Edits to an antibody Fv modelled against octopus tubulin-specific chaperone A

Target, tubulin-specific chaperone A from Octopus: MNSDIVKELEVKAGVLQQFIHEKSSYEVELKQDMQRLDKMKETNEDERDIAEQEDMMREAKNMIFETMRRLEVAYDDLKTFHDKVQQELSEIPSFLAAQEVLLSAQNILNH

Starting Fv, numbered sequentially along each chain: VH: EVQLVESGPSLVKPSQTLSLTCSVTGDSVTSNNWNWIRKFPGNKLEFMGYIDDDGDTVYKPSLKSRISITRDTSKNQYFLQLNSVTAEDTATYYCARVPKLSSLLSGAKDYWGQGTSVTVSS VL: DIQMTQTTSSLSASLGDGITISCRASQDIGLYLNWYQQKPDGTVKLLIYYSFGLYSGVPSRFSGSGSGTDYSLTISNLEQEDIATYFCQQYNDKVRTFGGGTKLEIK

In silico complex, binder last:
């Protein structure tokens, strides 16, 4: 068993998993920003505070787009490597774990 | 500039097959996903299916037994066949492009044809 | 199939006004929602993708918002060229579905 190949697989899977989690986190943040902004407008809060909240919301939207781009790149990278090592590692725990991360990412990307 | 143009008969008899052509310029039918959509009287839109860059198809399940989407790469065209039509298939039919290489745009029809009206009547 | 509902079938507004068009999904669609404009001549254009992404060439007075099951399209500073019918469309699954449309008229 080549430990360098197993380590590379685990690193690539970890990177992809991190982007999956970050996407979910930014989407939760965006939802909370929208709710807070609605409340601030209903209560006529200060215009500077409303503008700051709008900037935070805009930044969360930008981070979702950026995270999706990085997720796509990380998916392709892991998928290519995972296919390459399939014959050697097909029953190794790290290979099977990476396969699950690929399936999760595919569900996000396959729309 | 990408352009899509639908063509085919405007009148089809019940139980016959509706056949439509989408002619594509400014892009290749071997790139991206190529959709058929119809708009019923009363303005309701229905996704029918698409053919992808590899030539594989996805169909709306309720149509799957009667629909076929194919392409001719040499003419840069793709086609709709809808078998056993009834008056309920009367609609305006559109072809549309969906970019494949972005998951954010993977269901977004960024170029549409102008539509062709088809009446199913005896 | 995921049902998409636009409860307002028509709107009337004045030039320079802002309006908001609502779209509700029968289940969470994860921001996978597009907005289309169909002009009276039948021309269809993509406006917004992924709930809030502005498609290339679309004026910035168009914006999208929402998450989960509730989504909206906002048009600020209405212009005569905005006379159209607006459709939402989900792509959370491969069987795409559209809302019933909202027709905008300007007085």
């Amino acid at each position: 068993m080549n430990s360098d190949i197993v380590k590379e697989l685990e690193v690539k899977a970890g990177v992809l998993q991190q982007f999956i989690h970050e996407k979910s986190s930014y989407e939760v943040e965006l939802k909370q920003d929208m709710q807070r902004l609605d409340k601030m407008k209903e209560t006529n809060e200060d215009e500077r505070d409303i503008a700051e909240q709008e900037d935070m919301m805009r930044e969360a939207k930008n981070m979702i787009f950026e995270t999706m781009r990085r997720l796509e790149v990380a998916y392709d990278d892991l998928k290519t490597f995972h296919d390459k090592v399939q014959q050697e590692l097909s029953e190794i725990p790290s290979f099977l774990a990476a396969q699950e991360v690929l399936l999760s990412a595919q569900n996000i990307l396959n729309h | 500039e990408v352009q899509l143009v639908e063509s085919g008969p405007s009148l089809v008899k019940p139980s016959q097959t509706l056949s439509l052509t989408c002619s594509v310029t400014g892009d290749s039918v071997t790139s991206n996903n190529w959709n058929w959509i119809r708009k019923f009287p009363g303005n309701k839109l229905e996704f029918m299916g698409y053919i992808d860059d590899d030539g594989d198809t996805v169909y709306k399940p309720s149509l799957k037994s009667r629909i076929s989407i194919t392409r001719d790469t040499s003419k840069n065209q793709y086609f709709l066949q809808l078998n056993s039509v009834t008056a309920e298939d009367t609609a305006t039919y559109y072809c549309a492009r969906v970019p494949k290489l972005s998951s954010l745009l993977s269901g977004a029809k960024d170029y549409w044809g102008q539509g062709t009206s088809v009446t199913v009547s005896s | 199939d995921i049902q998409m509902t636009q409860t307002t079938s028509s709107l009337s507004a004045s030039l320079g006004d802002g309006i908001t068009i609502s779209c509700r999904a029968s289940q969470d669609i994860g921001l996978y929602l597009n907005w289309y404009q169909q002009k009276p001549d039948g021309t269809v254009k993509l406006l917004i993708y992924y709930s809030f992404g502005l498609y290339s060439g679309v004026p910035s007075r168009f914006s999208g918002s929402g998450s989960g099951t509730d989504y909206s399209l906002t048009i600020s500073n209405l212009e005569q060229e905005d006379i159209a019918t607006y459709f939402c469309q989900q792509y959370n699954d491969k069987v795409r579905t559209f809302g019933g449309g909202t027709k905008l008229e300007i007085k």

All structures and binding effects described here were computed, and none was measured.

The first mutant, L:Y50N+L:F52W+L:G53A, was predicted to impair engagement with the target. (H: and L: mark the binder's heavy and light chains; target residues have no prefix.) In CDR-L2 of the starting design, L:Tyr50 hydrogen-bonded to Glu27, L:Phe52 lay against Leu30, Lys61, Ile64 and Phe65, and L:Gly53 grazed Phe65. The mutant could not be placed reliably, and no single edit could be blamed. The starting design remained the template, the best design so far.

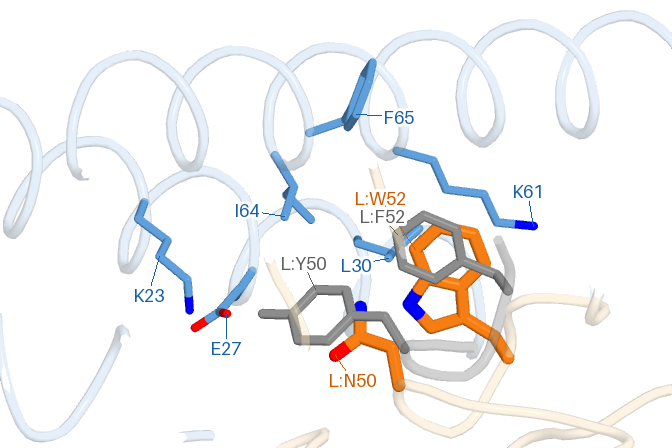
L:F52W and L:Y50N near Lys23, Glu27, Leu30, Lys61, Ile64 and Phe65, with old side chains in gray, new ones in orange and target residues in blue. Throughout, dashed lines are the polar contacts of just the one model drawn; the text goes by what most predictions agree on, which may be fewer bonds.

For binding to the target, L:L31K was predicted to be very harmful. L:Leu31 in CDR-L1 rested against Glu27, so a lysine might have formed a salt bridge, yet no dependable pose emerged. A long, charged side chain may have been hard to accommodate here. The edit was dropped.

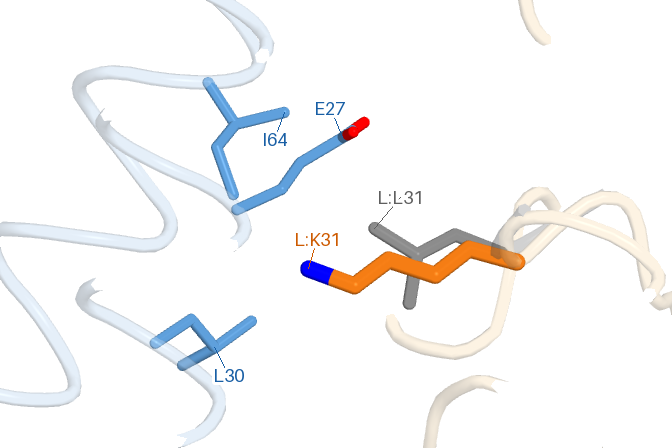
L:L31K laid onto the template pose, with Glu27, Leu30 and Ile64.

With L:F52V, the modelled hold on the target loosened sharply, and the pose became uncertain. Valine is hydrophobic but was probably too short to span the largely nonpolar patch of Leu30, Lys61, Ile64 and Phe65 that the ring had covered. The template was unchanged.

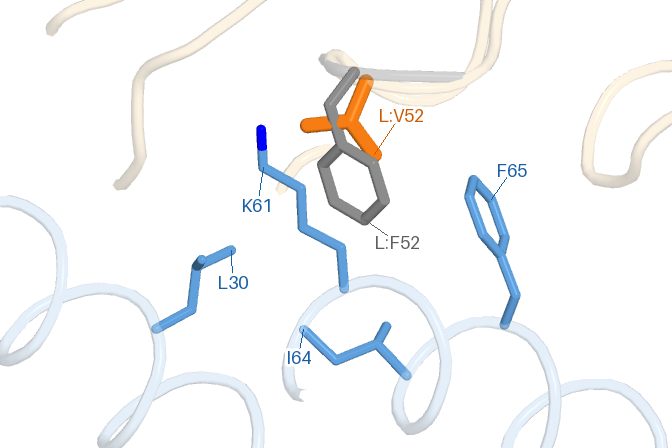
L:F52V laid onto the template pose, with Leu30, Lys61, Ile64 and Phe65.

Introducing H:K100N enhanced predicted engagement. H:Lys100 in CDR-H3 had no consistent partner, whereas the asparagine lay against Asn110 in a shifted pose. H:Leu101 gained a backbone-to-backbone hydrogen bond with His111, and H:Ser102 both touched Leu109 and bonded to its backbone. Contacts of H:Ser103 with Leu109 and H:Leu104 with Phe65 were lost, as was the backbone bond from L:Tyr91 to His111. The shorter, neutral side chain perhaps let the loop settle along the end of the target chain. This mutant became the template.

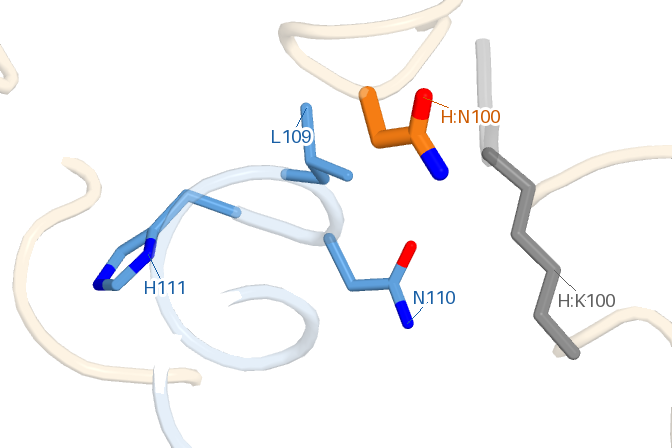
H:K100N with Leu109, Asn110 and His111, the previous binder laid onto the new pose.

For binding, H:L101N was computed to be harmful. The leucine had contacted Met68 and bonded through its backbone to His111, but the asparagine made no lasting contact. H:Ser102 left Leu109 and H:Leu105 left Phe65, while H:Ser103 took up Glu72 and Leu109. A hydrophobic side chain seemed to help position this loop, and leucine was retained.

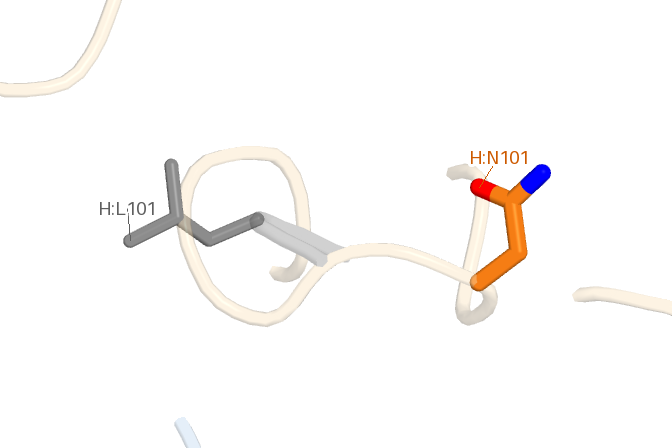
H:L101N, with the previous binder laid onto the new pose and no target residue near enough to be drawn.

With L:Y49F, the predicted hold tightened. This framework residue met Phe65 both before and after, and the only interaction lost was the backbone bond between H:Ser102 and Leu109. The contacts did not explain the gain, although removing a hydroxyl beside a nonpolar ring may have lowered the cost of burial. The edit entered the template.

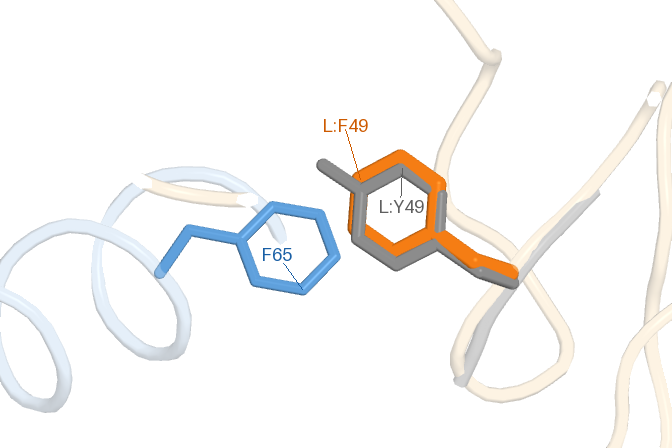
L:Y49F beside Phe65.

Taking on H:L101A+L:Y32V+L:G53N was expected to impair engagement severely. In the template, H:Leu101 engaged Met68 and His111, L:Tyr32 lay against His111 and hydrogen-bonded to the Ile108 backbone, and L:Gly53 brushed Phe65. The mutant shrank the first two and enlarged the third, and its placement was unreliable. The effects could not be separated, and all three edits were discarded.

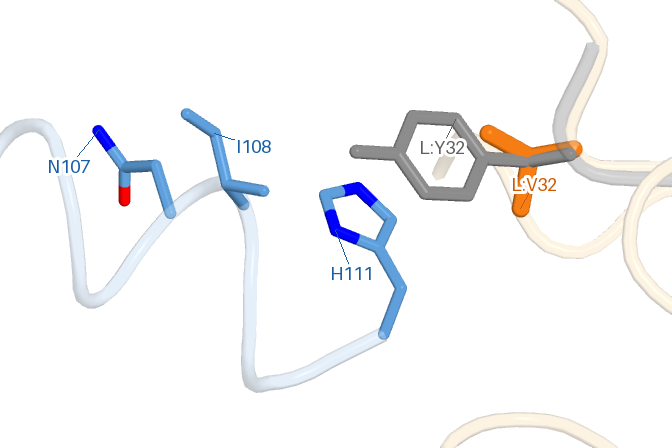
L:Y32V laid onto the template pose, with Asn107, Ile108 and His111.

For binding to the target, H:L105Q+L:L31Y+L:Y32D was predicted to be highly detrimental. H:Leu105 had covered Phe65 and Met68, with its backbone bonded to Arg69. Glutamine there and aspartate in place of the L:Tyr32 ring made two packing sites polar, while L:Tyr31 added bulk near Glu27. Any of these could have contributed to the lack of a credible pose, and the template stood.

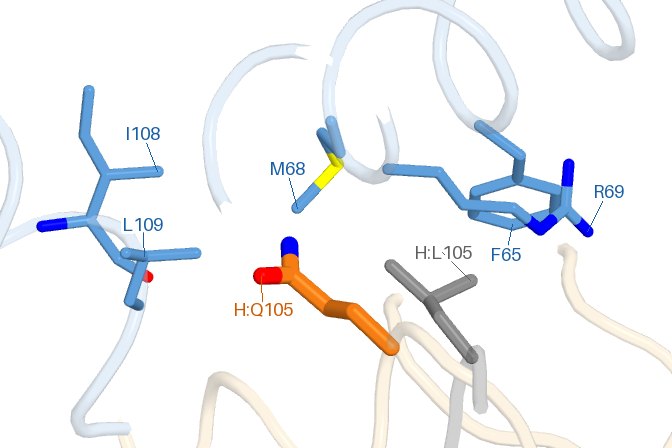
H:L105Q laid onto the template pose, with Phe65, Met68, Arg69, Ile108 and Leu109.

With H:L105R+L:Y32L+L:Y91S, the computed hold loosened greatly, and the binding mode was left unresolved. The edits put a positive charge at the residue facing Phe65 and Met68, near Arg69, and removed both tyrosine rings that contacted His111. Each was a plausible cause, and none was kept.

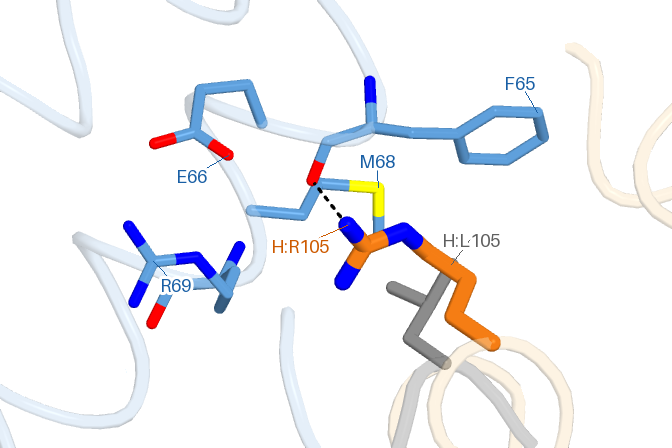
H:L105R with Phe65, Glu66, Met68 and Arg69.

On its own, L:Y91M was predicted to impair engagement severely. L:Tyr91 in CDR-L3 had rested against His111, which the methionine only skimmed. A flexible chain was apparently a poor substitute for a flat ring beside the imidazole, so the tyrosine stayed.

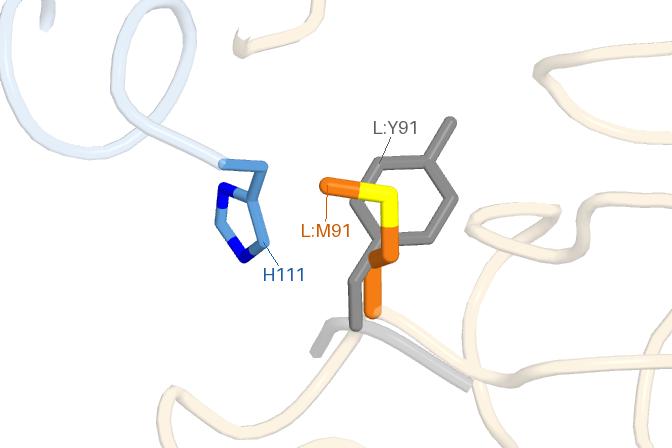
L:Y91M beside His111.

For modelled binding, H:S106N+L:Y55E+L:N92E was beneficial. H:Ser106 had hardly reached Glu72, whereas the longer asparagine hydrogen-bonded to it. L:Glu92 kept the backbone bond that L:Asn92 had made to His111, and neither L:Tyr55 nor L:Glu55 had a regular partner. H:Asn100 regained Asn110 and H:Ser102 regained its backbone bond to Leu109, while L:Tyr32 lost its bond to Ile108. The new bond to Glu72 may have helped, but its effect was not isolated. All three edits joined the template.

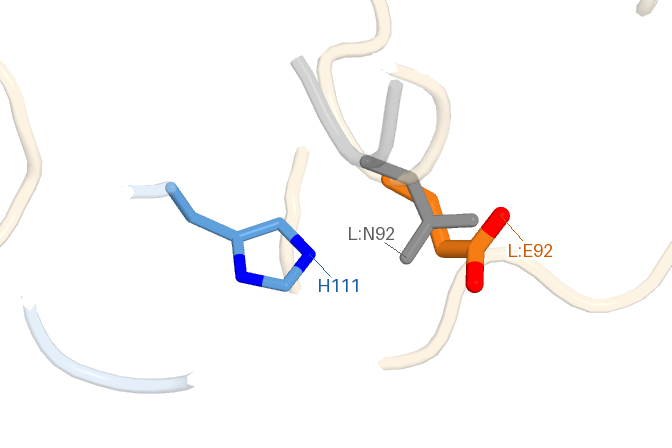
L:N92E beside His111.

With H:L101I, the predicted hold was essentially unchanged. Isoleucine kept the backbone bond to His111 and added packing against Met68 and His111, and H:Ser102 gained a hydrogen bond to the Leu109 backbone. These additions brought no clear benefit, suggesting that either branched hydrophobic residue served. The template kept leucine.

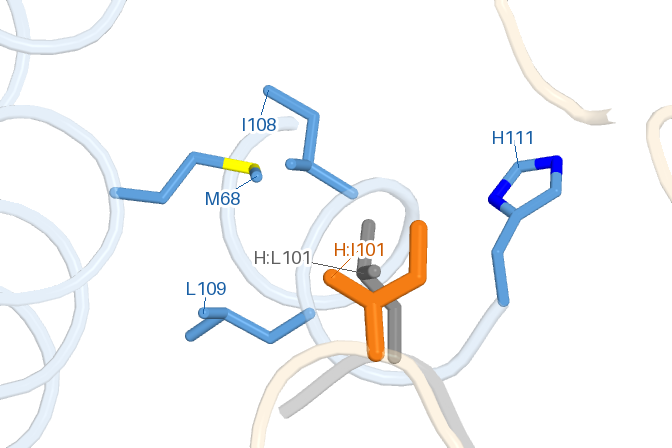
H:L101I with Met68, Ile108, Leu109 and His111.

Introducing L:Y32Q impaired predicted engagement. The CDR-L1 tyrosine had lain against His111, and glutamine found no stable contact. Because the bond to Ile108 was already absent from the template, the loss most likely reflected the missing ring. The edit was not adopted.

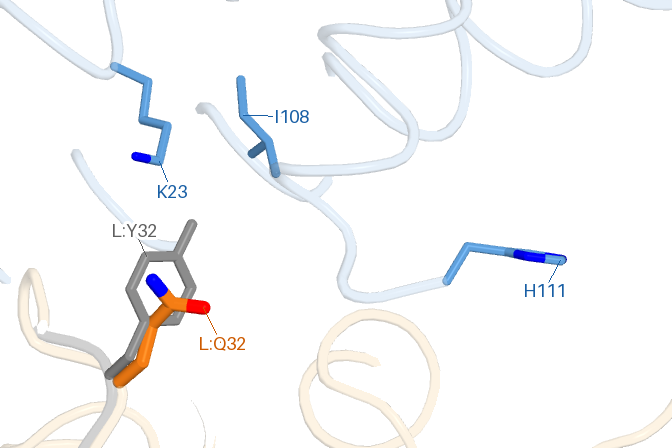
L:Y32Q with Lys23, Ile108 and His111.

For binding to the target, H:S102Y was computed to be harmful. Like the serine, tyrosine hydrogen-bonded to Glu72, touched Leu109 and bonded to its backbone, and it also pressed against Glu72. The contacts did not account for the decline, though the bulky ring may have crowded the loop. Serine was retained.

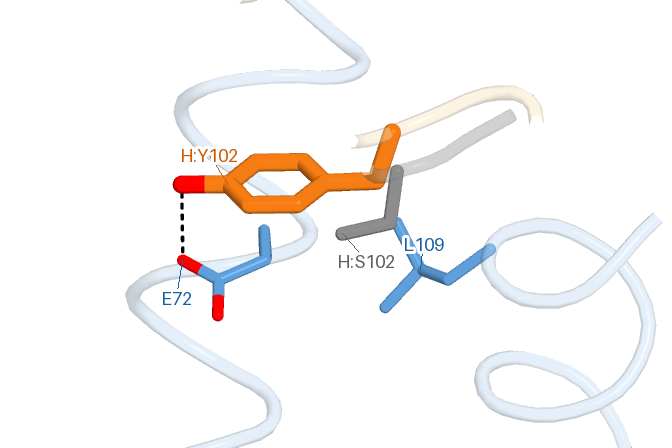
H:S102Y with Glu72 and Leu109.

With L:F52E, the modelled hold loosened sharply. Glutamate still touched Lys61 and Phe65 but gave up Leu30 and Ile64. New contacts from L:Leu31 to Ile64 and between the H:Leu101 and Leu109 backbones did not compensate. Despite the nearby lysine, this patch appeared to favor broad nonpolar coverage over a complementary charge, consistent with the valine result. The template stood.

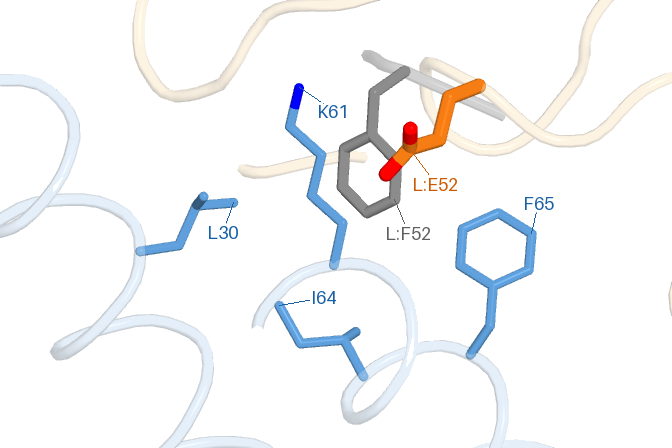
L:F52E with Leu30, Lys61, Ile64 and Phe65.

Taking on L:L31S was expected to leave engagement roughly preserved. Serine lost the leucine's contact with Glu27. Elsewhere, hydrogen bonds returned between H:Leu105 and Arg69 and between L:Tyr32 and Ile108, while H:Asn100 left Asn110 and H:Ser102 left Leu109. The leucine thus seemed dispensable, implying that the earlier lysine had suffered from its own charge or length. The edit was not carried forward.

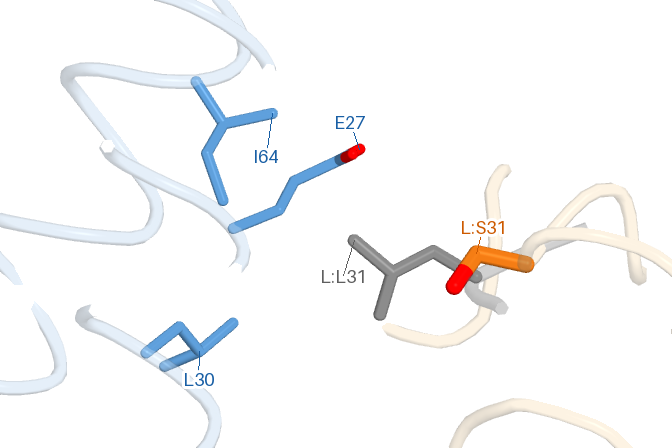
L:L31S with Glu27, Leu30 and Ile64.

The best design overall carried H:K100N+H:S106N+L:Y49F+L:Y55E+L:N92E. It was predicted to bind far better than the starting Fv, with a confidently modelled interface.

Final Fv: VH: EVQLVESGPSLVKPSQTLSLTCSVTGDSVTSNNWNWIRKFPGNKLEFMGYIDDDGDTVYKPSLKSRISITRDTSKNQYFLQLNSVTAEDTATYYCARVPNLSSLLNGAKDYWGQGTSVTVSS VL: DIQMTQTTSSLSASLGDGITISCRASQDIGLYLNWYQQKPDGTVKLLIFYSFGLESGVPSRFSGSGSGTDYSLTISNLEQEDIATYFCQQYEDKVRTFGGGTKLEIK

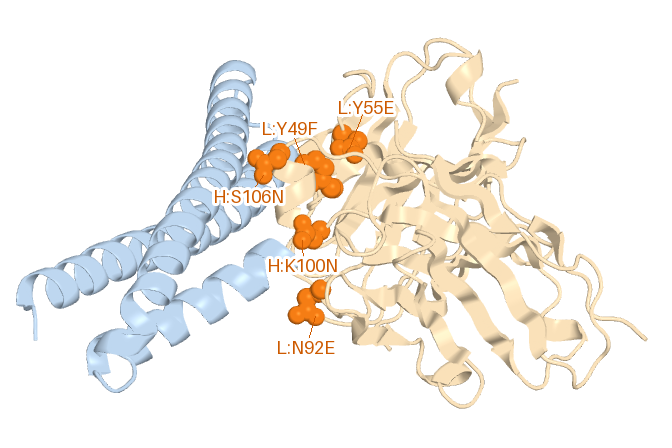
The final complex, with the target in pale blue, the binder in pale orange and side chains that differ from the start as orange spheres.

The predictions favored a binder that covered the target's nonpolar helical surface and gripped its final residue, His111. The clearest preferences were for phenylalanine at L:52, spanning Leu30, Lys61, Ile64 and Phe65, and for tyrosines at L:32 and L:91 against His111. Beside Phe65, phenylalanine outperformed tyrosine at L:49. L:Tyr50, which finally bonded to Lys23 and Glu27, and H:Leu105 both also contacted Phe65 and Met68, but neither was edited alone.

In CDR-H3, the models favored asparagine at H:100 beside Asn110, leucine or isoleucine at H:101, and a small serine at H:102 between Glu72 and Leu109. The backbones of H:101 and L:92 bonded to His111. H:Asn106, bonded to Glu72, was supported only together with L:Glu55 and L:Glu92. The changes to avoid, by these predictions, were shrinking or charging L:52, removing either ring beside His111, making H:101 polar, putting a bulky ring at H:102, and placing lysine at L:31, where serine was tolerated.